Substitutions in a minibinder against a UpxY family transcription antiterminator

The most distinctive residue of this site is a tryptophan in a loop of the target, a UpxY family transcription antiterminator. The starting design, a 64-residue minibinder with three helices, gathers side chains around its large indole ring. All structures and effects described here are computational predictions, and none has been tested experimentally.

Target sequence: MNWYVIYTKPRWEKRVATQLEEMEIETYCPVVTEVRQWSDRKKKVVTPLFKSYVFVRRNEKTREEVFEVPGVIQYLFWLGKPAIVKEKEIETIKSWLNNDEIEIVSTDHLSPGDQVTIAEGDFKGQEAIIQKIGKKRMRLVLRSMGYVVNVRSSDVVE

Starting binder sequence: GVEELFEKYLEEYERMQREGRGGPEEIQSFLNRFEKELKEKYPEESPNFGSFIIQMMLEFAEDQ

The predicted pose of the binder on its target:
């Protein structure tokens, strides 16, 4: 049993994931909740974290079963074989999404290229390099693992 | 280091998306180019596809 990556029709990610789960295929479609300005009010929107991609856990012999679901286009390939995502990498994404409070030791004077230490959460004590600073999120590259961690630029700093 | 190669291919991926070259065949060709260069420059590395795919996908998460 391995995690694989399938490319779906754009904007079909959750629909595909739901149908695969109905077929008892272990599936992971990470989502984020965004607040968008709509006219004079705010609206919560649930959006796939990875547009056009869904993770599926399959046996090598049963990988073709996903194509029974409309909107599944193909597997991604790496080194001539369907790309395999390690369990640790899936757990990293889940941990990131469940731990919106990954804190950085200092946020006020940060610039791309700076090295920071993560103060809390599953990555506590890890060193990272700031790759990009956005309005709501900051992208970090974990030095030891090459993982990207996207953390919130919250007004609450711990 | 490998991080510099990741940044190079993340920039290429962004370019492909802006140009509308993000279909499955274009993405697969892109990955093939990346893996070839990774093997040439860092032949002793065990390529970690998951780290790259996570970085690539998070680059297009909207900064809202």
């Amino acid at each position: 049993m391995n995690w694989y990556v399938i490319y779906t029709k754009p904007r079909w990610e959750k629909r595909v994931a739901t149908q695969l789960e109905e077929m008892e295929i272990e599936t992971y479609c990470p989502v984020v909740t965004e607040v968008r300005q709509w006219s004079d009010r705010k609206k919560k929107v649930v959006t796939p974290l990875f547009k056009s991609y869904v993770f599926v856990r399959r046996n090598e012999k049963t990988r073709e079963e996903v194509f029974e679901v409309p909107g599944v286009i193909q597997y991604l390939f790496w080194l001539g074989k369907p790309a395999i995502v390690k369990e640790k990498e899936i757990e990293t994404i889940k941990s990131w999404l469940n731990n919106d409070e990954i804190e950085i030791v200092s946020t006020d004077h940060l610039s791309p290229g700076d090295q920071v230490t993560i103060a809390e959460g599953d990555f506590k004590g890890q060193e990272a390099i700031i790759q990009k600073i956005g309005k709501k999120r900051m992208r970090l590259v974990l030095r030891s693992m090459g993982y990207v961690v996207n953390v919130r630029s919250s007004d609450v700093v711990e | 280091g490998v991080e510099e190669l990741f940044e190079k291919y993340l920039e290429e991926y962004e370019r492909m998306q802006r140009e509308g070259r993000g279909g499955p065949e274009e993405i697969q060709s892109f990955l093939n180019r990346f893996e070839k260069e990774l093997k040439e420059k860092y032949p002793e590395e065990s390529p970690n596809f998951g780290s790259f795919i996570i970085q690539m996908m998070l680059e297009f998460a909207e900064d809202q």

The tryptophan is target Trp78. Binder helix 2 runs along its loop, while helix 3 covers target Phe50, Tyr53 and Ile93 and reaches a basic patch around Arg139. Every substitution is in the binder, and each variant is built on and compared with the template, meaning the best design so far.

The p.Gln28Ile variant's predicted affinity for the target decreases. In the template, Gln28 of helix 2 lies against target Phe77 and hydrogen-bonds to its backbone. Isoleucine has no polar side-chain group to make that bond, which may explain the loss, although the variant cannot be placed reliably on the target.

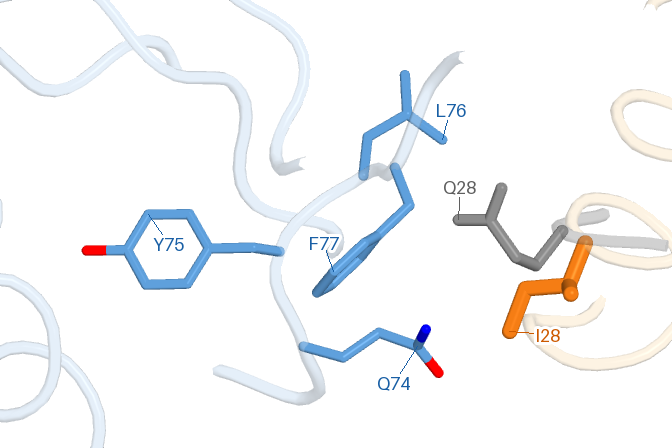
The p.Gln28Ile site, with the old side chain in gray, the new one in orange, and target Gln74, Tyr75, Leu76 and Phe77 in blue. Each close-up shows one of several predicted models, with close polar atoms joined by dashes; the description keeps to bonds found in a majority of the models.

Carrying p.Glu35Ile, p.Gly50Tyr and p.Ser51Leu, the binder is predicted to bind worse than the template. Glu35 of helix 2 rests on target Trp78 and Leu79 and hydrogen-bonds to the Leu79 backbone. In helix 3, Gly50 grazes target Glu89, and the Ser51 backbone bonds to it. The variant's binding mode is uncertain, so a lost hydrogen bond and crowding near Glu89 both remain possible causes.

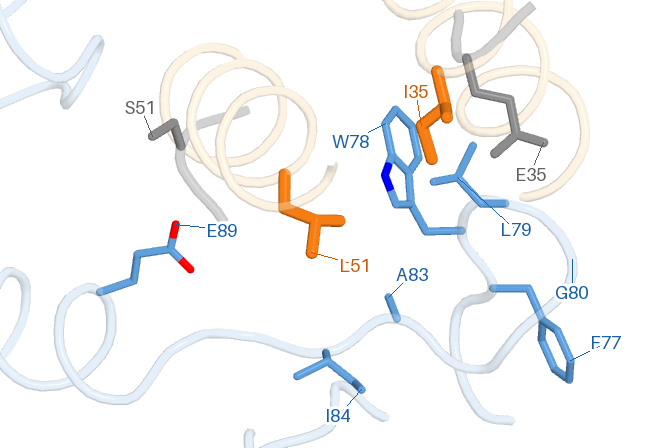
The p.Ser51Leu and p.Glu35Ile substitutions laid onto the template's pose, near target Trp78, Leu79 and Glu89.

Owing to p.Gly22Asp, the modelled complex strengthens greatly. This loop position keeps its backbone hydrogen bond to target Tyr7, and the new carboxylate forms a salt bridge with target Lys51, the likely source of the gain. Farther away, binder Ile53 meets target Trp78 as binder Phe34 leaves it, and binder Glu62 pairs with target Arg137. This variant becomes the template.

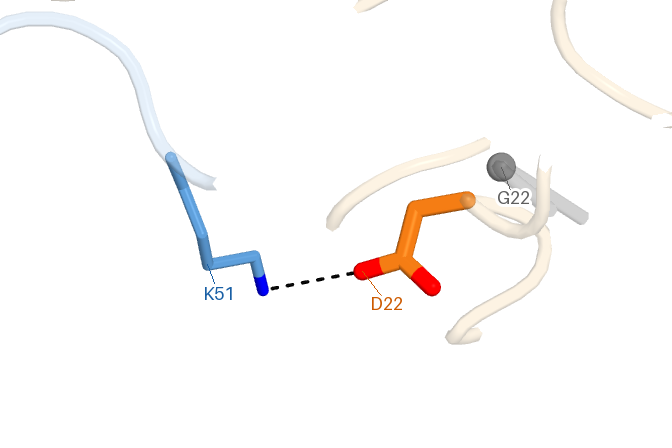
The p.Gly22Asp site with target Lys51.

Under p.Phe6Val and p.Leu31Trp, the computed affinity moves downward. Phe6 of helix 1 leans on target Arg139 and Val148, whereas the shorter valine makes no lasting contact. In helix 2, Trp31 keeps leucine's contacts with target Leu76 and Trp78 and adds a hydrogen bond to target Tyr53. Either substitution could be responsible for the decline.

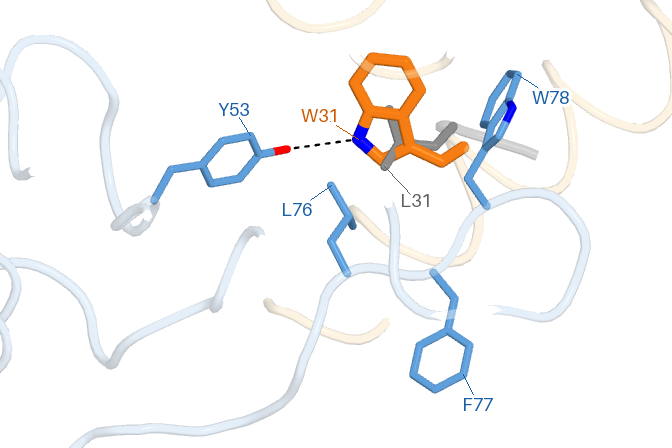
The p.Leu31Trp site with target Tyr53, Leu76, Phe77 and Trp78.

The p.Leu31Phe variant's predicted affinity decreases sharply. Phenylalanine still touches target Leu76 and Trp78, but the surrounding contacts rearrange: binder Phe34 and Leu38 meet Trp78, while binder Ile53 leaves it and binder Ile54 leaves target Phe55. A rigid aromatic ring seems to fit here less well than branched leucine, even though both are hydrophobic.

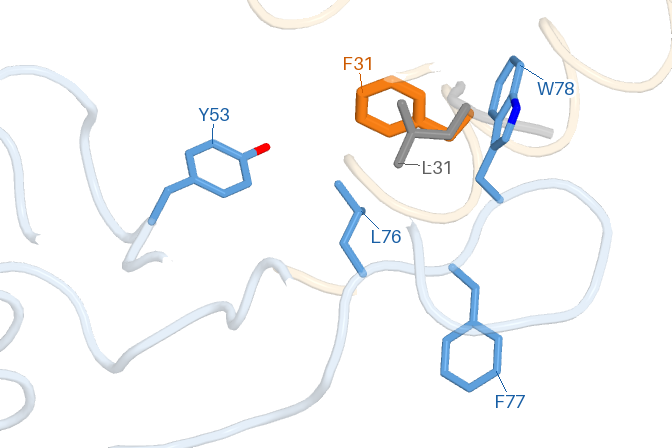
The p.Leu31Phe site with target Tyr53, Leu76, Phe77 and Trp78.

Carrying p.Ser51Asn, p.Glu59Gly and p.Glu62Asp, all in helix 3, the binder is expected to bind far worse than the template. Position 51 trades contact with target Tyr147 for a backbone hydrogen bond to target Glu89. Position 59 loses salt bridges to target Lys132 and Arg139, making only a backbone bond to the latter. The shorter Asp62 leaves target Trp96 and Arg137 for Gly134 and Lys135, and the whole binder shifts. Lost charge pairing is a plausible cause, though it is not isolated here.

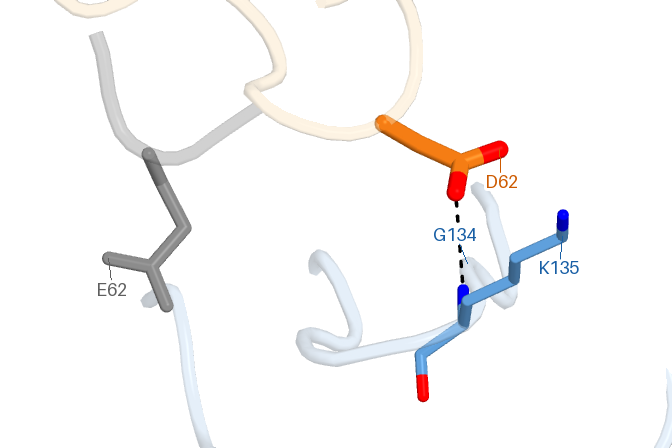
The p.Glu62Asp site with target Gly134 and Lys135, the old binder laid onto the new pose.

Owing to p.Glu45Val, the modelled complex weakens greatly. Glu45, in the loop before helix 3, only brushes target Met145, and valine finds no stable partner. The distant salt bridge from binder Glu62 to target Arg137 disappears, but the local contacts do not explain so large a loss.

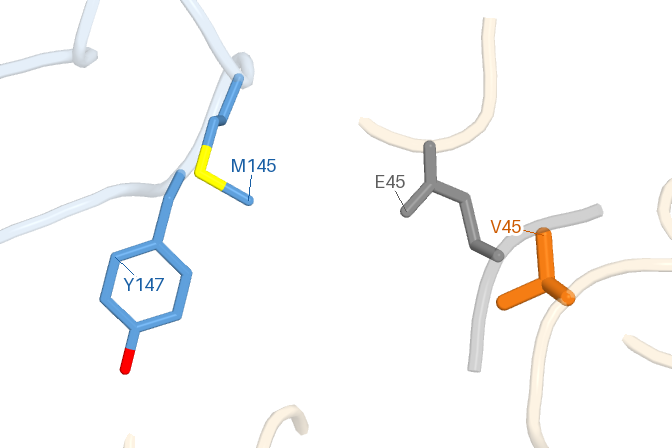
The p.Glu45Val site with target Met145 and Tyr147.

Under p.Glu45Phe and p.Gln55Thr, the predicted affinity moves far downward. Phe45 makes no lasting contact, and position 55 in helix 3 exchanges a hydrogen bond to target Asn150 for one to the backbone of target Val148. The binder moves, separating its Asp22 from target Tyr7 and its Leu58 from target Phe50. Both variants with a hydrophobic residue at 45 fare badly, suggesting that this loop prefers a polar one, though Thr55 may contribute here.

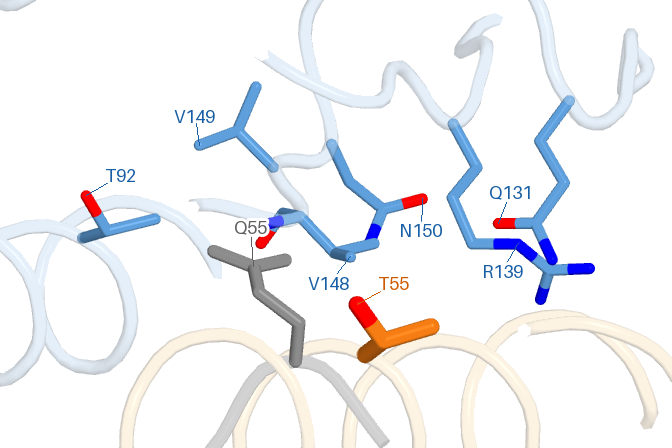
The p.Gln55Thr site with target Arg139, Val148 and Asn150.

With p.Pro24Tyr and p.Glu35Gln, the variant's predicted affinity increases. Pro24, early in helix 2, touches target Tyr7 and Gln74. The larger tyrosine extends this packing to target Ile73 and Leu76 and hydrogen-bonds to the backbone of target Tyr75. Its own backbone, which has the amide hydrogen that proline lacks, bonds to Tyr7. Gln35 stays against target Trp78 and Leu79 but loses the bond to the Leu79 backbone. The contacts point to position 24 without proving it, and both substitutions enter the template.

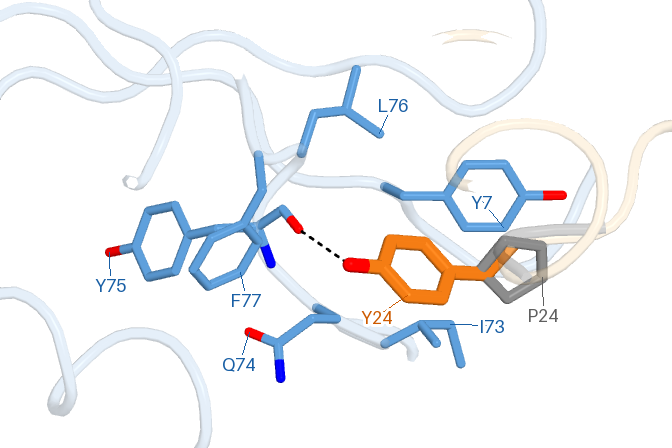
The p.Pro24Tyr site with target Tyr7 and Ile73 through Phe77.

Carrying p.Ile27Tyr, p.Gln28Phe and p.Gln55Val, the binder is predicted to bind far worse than the template. Ile27 of helix 2 sits against target Tyr53, while Gln28 and Gln55 hydrogen-bond to the backbones of target Phe77 and Asn150, respectively. No dependable arrangement emerges for the variant. Its nonpolar side chains at 28 and 55 cannot make those bonds, an explanation consistent with p.Gln28Ile.

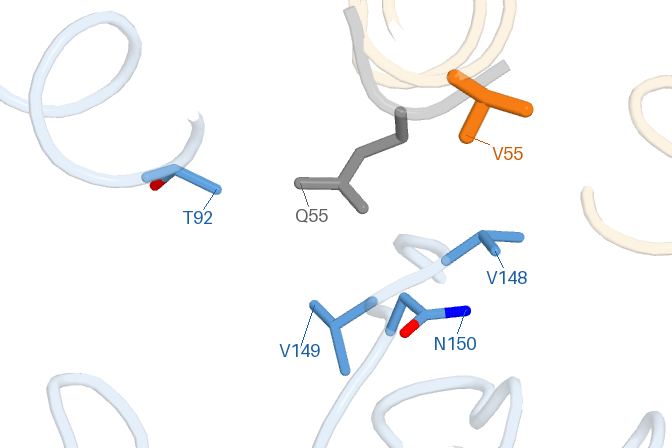
The p.Gln55Val substitution laid onto the template's pose, near target Thr92, Val148, Val149 and Asn150.

Owing to p.Gln35Glu, p.Ser46Leu and p.Pro47Glu, the modelled complex strengthens. The restored Glu35 recovers its bond to the backbone of target Leu79. In the binder loop, Ser46 only skims target Tyr147, whereas Leu46 packs against Leu79 and makes a backbone hydrogen bond to target Trp78, taking over the role of Pro47. Glu47 lies at the fringe, by target Lys86. Binder Asn48 and Ser51 gain hydrogen bonds to target Lys86 and Glu89, while helix 1 loses some contacts. The loop appears better seated, and all three substitutions are carried forward.

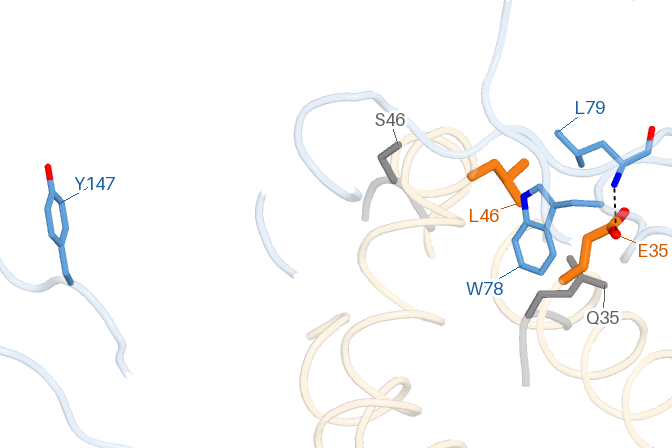
The p.Gln35Glu and p.Ser46Leu sites with target Trp78, Leu79 and Tyr147.

Under p.Leu58Trp, the computed affinity hardly moves. Leu58 of helix 3 contacts target Phe50 and Trp96. Tryptophan also reaches target Leu49, Leu97 and Arg137 and hydrogen-bonds to target Asn150. However, binder Tyr24 loses its backbone bond to target Tyr7 and binder Ile27 leaves target Tyr53, so gains and losses may cancel. The template keeps leucine.

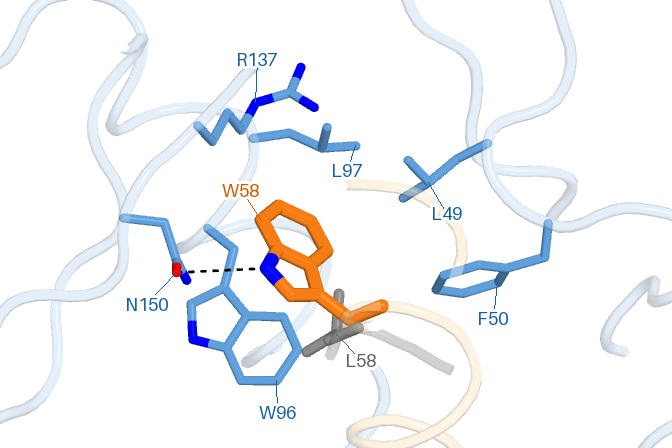
The p.Leu58Trp site with target Leu49, Phe50, Trp96, Leu97, Arg137 and Asn150.

With p.Gly23Arg, p.Phe49Tyr and p.Glu59Gln, the variant's predicted affinity decreases steeply. Loop position 23 remains in marginal contact with target Tyr7. Phe49 of helix 3 nestles among target Trp78, Ala83 and Val85, but tyrosine scarcely reaches Trp78, perhaps because its hydroxyl is costly to bury among nonpolar groups. Neutral Gln59 gives up the salt bridges to target Lys132 and Arg139, and the binder changes position. No single substitution can be blamed.

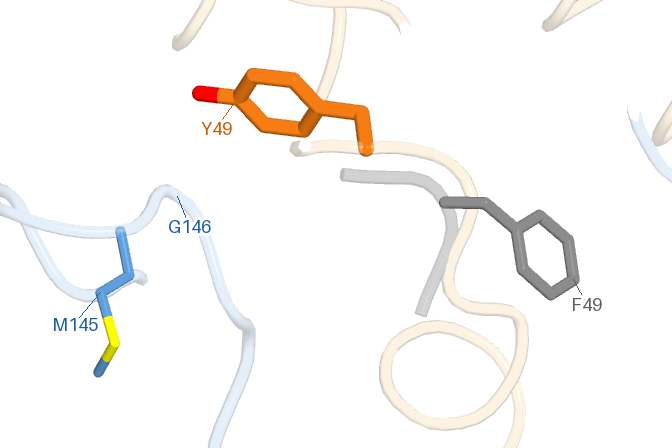
The p.Phe49Tyr site with target Met145 and Gly146, the old binder laid onto the new pose.

Carrying p.Tyr24Met and p.Ala61Val, the binder is expected to bind much like the template. Methionine loses tyrosine's hydrogen bonds but still covers target Tyr7, Ile73, Gln74 and Leu76. In helix 3, Ala61 just reaches target Leu49, while valine engages Leu49, Phe50 and Trp96. The substitutions may each be neutral or may offset one another, and neither is kept.

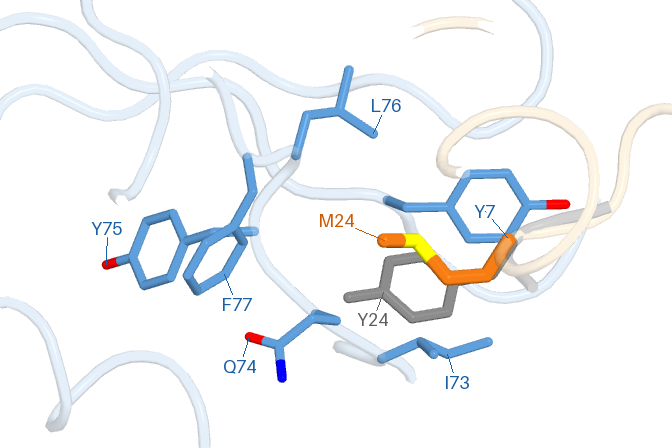
The p.Tyr24Met site with target Tyr7 and Ile73 through Phe77.

With p.Tyr24Phe, the modelled complex stays about as strong as before. The ring retains contact with target Tyr7, Ile73, Gln74 and Leu76, while the hydrogen bonds to Tyr7 and Tyr75 vanish. Together with the methionine variant, this suggests that packing matters more here than hydrogen bonding. The template keeps tyrosine.

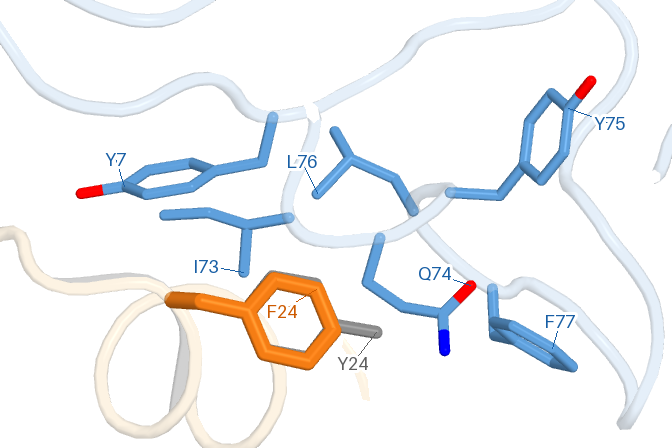
The p.Tyr24Phe site with target Tyr7 and Ile73 through Phe77.

Under p.Glu59Asp, the predicted affinity is essentially unmoved. The shorter acid holds target Arg139 but releases target Lys132, which pairs with binder Glu14 instead. Since the variants with uncharged glycine or glutamine here fare badly, albeit alongside other substitutions, charge probably matters more than length. Glu59 stays.

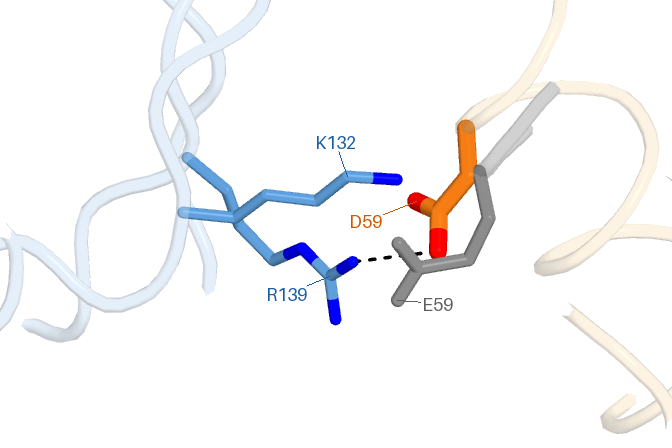
The p.Glu59Asp site with target Lys132 and Arg139.

The p.Glu47Lys variant's predicted affinity is roughly maintained. Glu47 has only glancing contact with target Lys86, and Lys47 hydrogen-bonds to that residue through its own backbone. Tolerance of a charge reversal suggests that this loop side chain contributes little, and the template is unchanged.

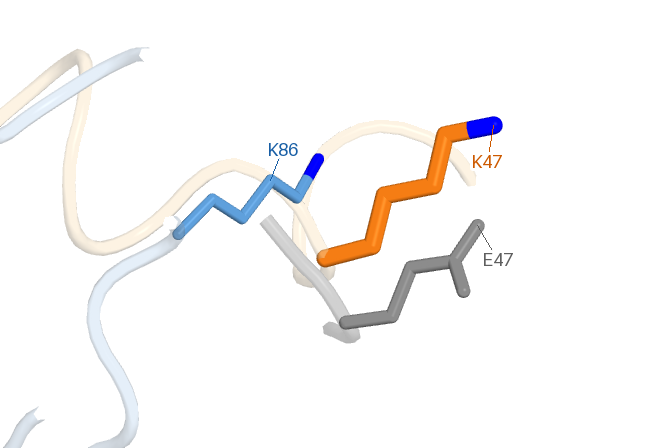
The p.Glu47Lys site with target Lys86.

The best design overall carries p.Gly22Asp, p.Pro24Tyr, p.Ser46Leu and p.Pro47Glu, with position 35 back at glutamate. It is predicted to bind far better than the starting design.

Final binder sequence: GVEELFEKYLEEYERMQREGRDGYEEIQSFLNRFEKELKEKYPEELENFGSFIIQMMLEFAEDQ

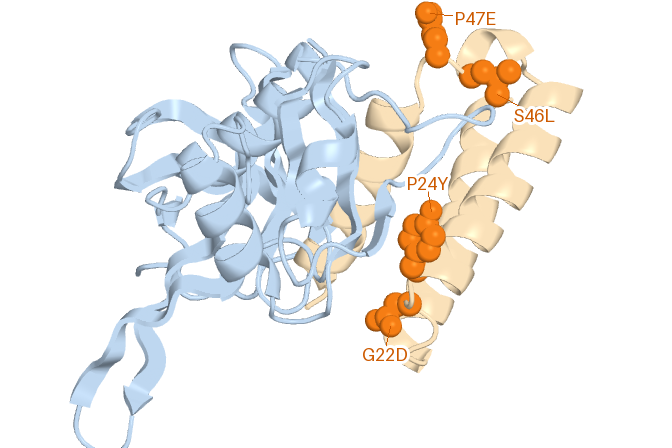
The whole final complex, with the target in pale blue, the binder in pale orange, and side chains that differ from the start as orange spheres.

The predictions favor a binder that surrounds target Trp78 with nonpolar side chains, using Leu31, Phe34, Leu38 and Phe49, with Leu46 against the neighboring target Leu79. Binder Ile54, Met57 and Leu58 extend this hydrophobic surface over target Phe50, Tyr53, Phe55 and Trp96. Position 24 appears to want a large packing side chain, with tyrosine, phenylalanine and probably methionine all serving. Among polar groups, the predictions favor acids at binder position 22 for target Lys51 and at 59 and 62 for the basic patch, along with binder Gln28, Glu35 and Gln55 as hydrogen-bond partners for the target backbone.

They disfavor aromatic rings at binder position 31 and hydrophobic residues at 28 and 45. With less certainty, because the evidence comes from combined substitutions, they also disfavor tyrosine at 49, bulky residues at 50 and 51, short branched residues at 55 and loss of the charge at 59. Extra bulk at 58 or 61 adds contacts without an evident gain in predicted affinity.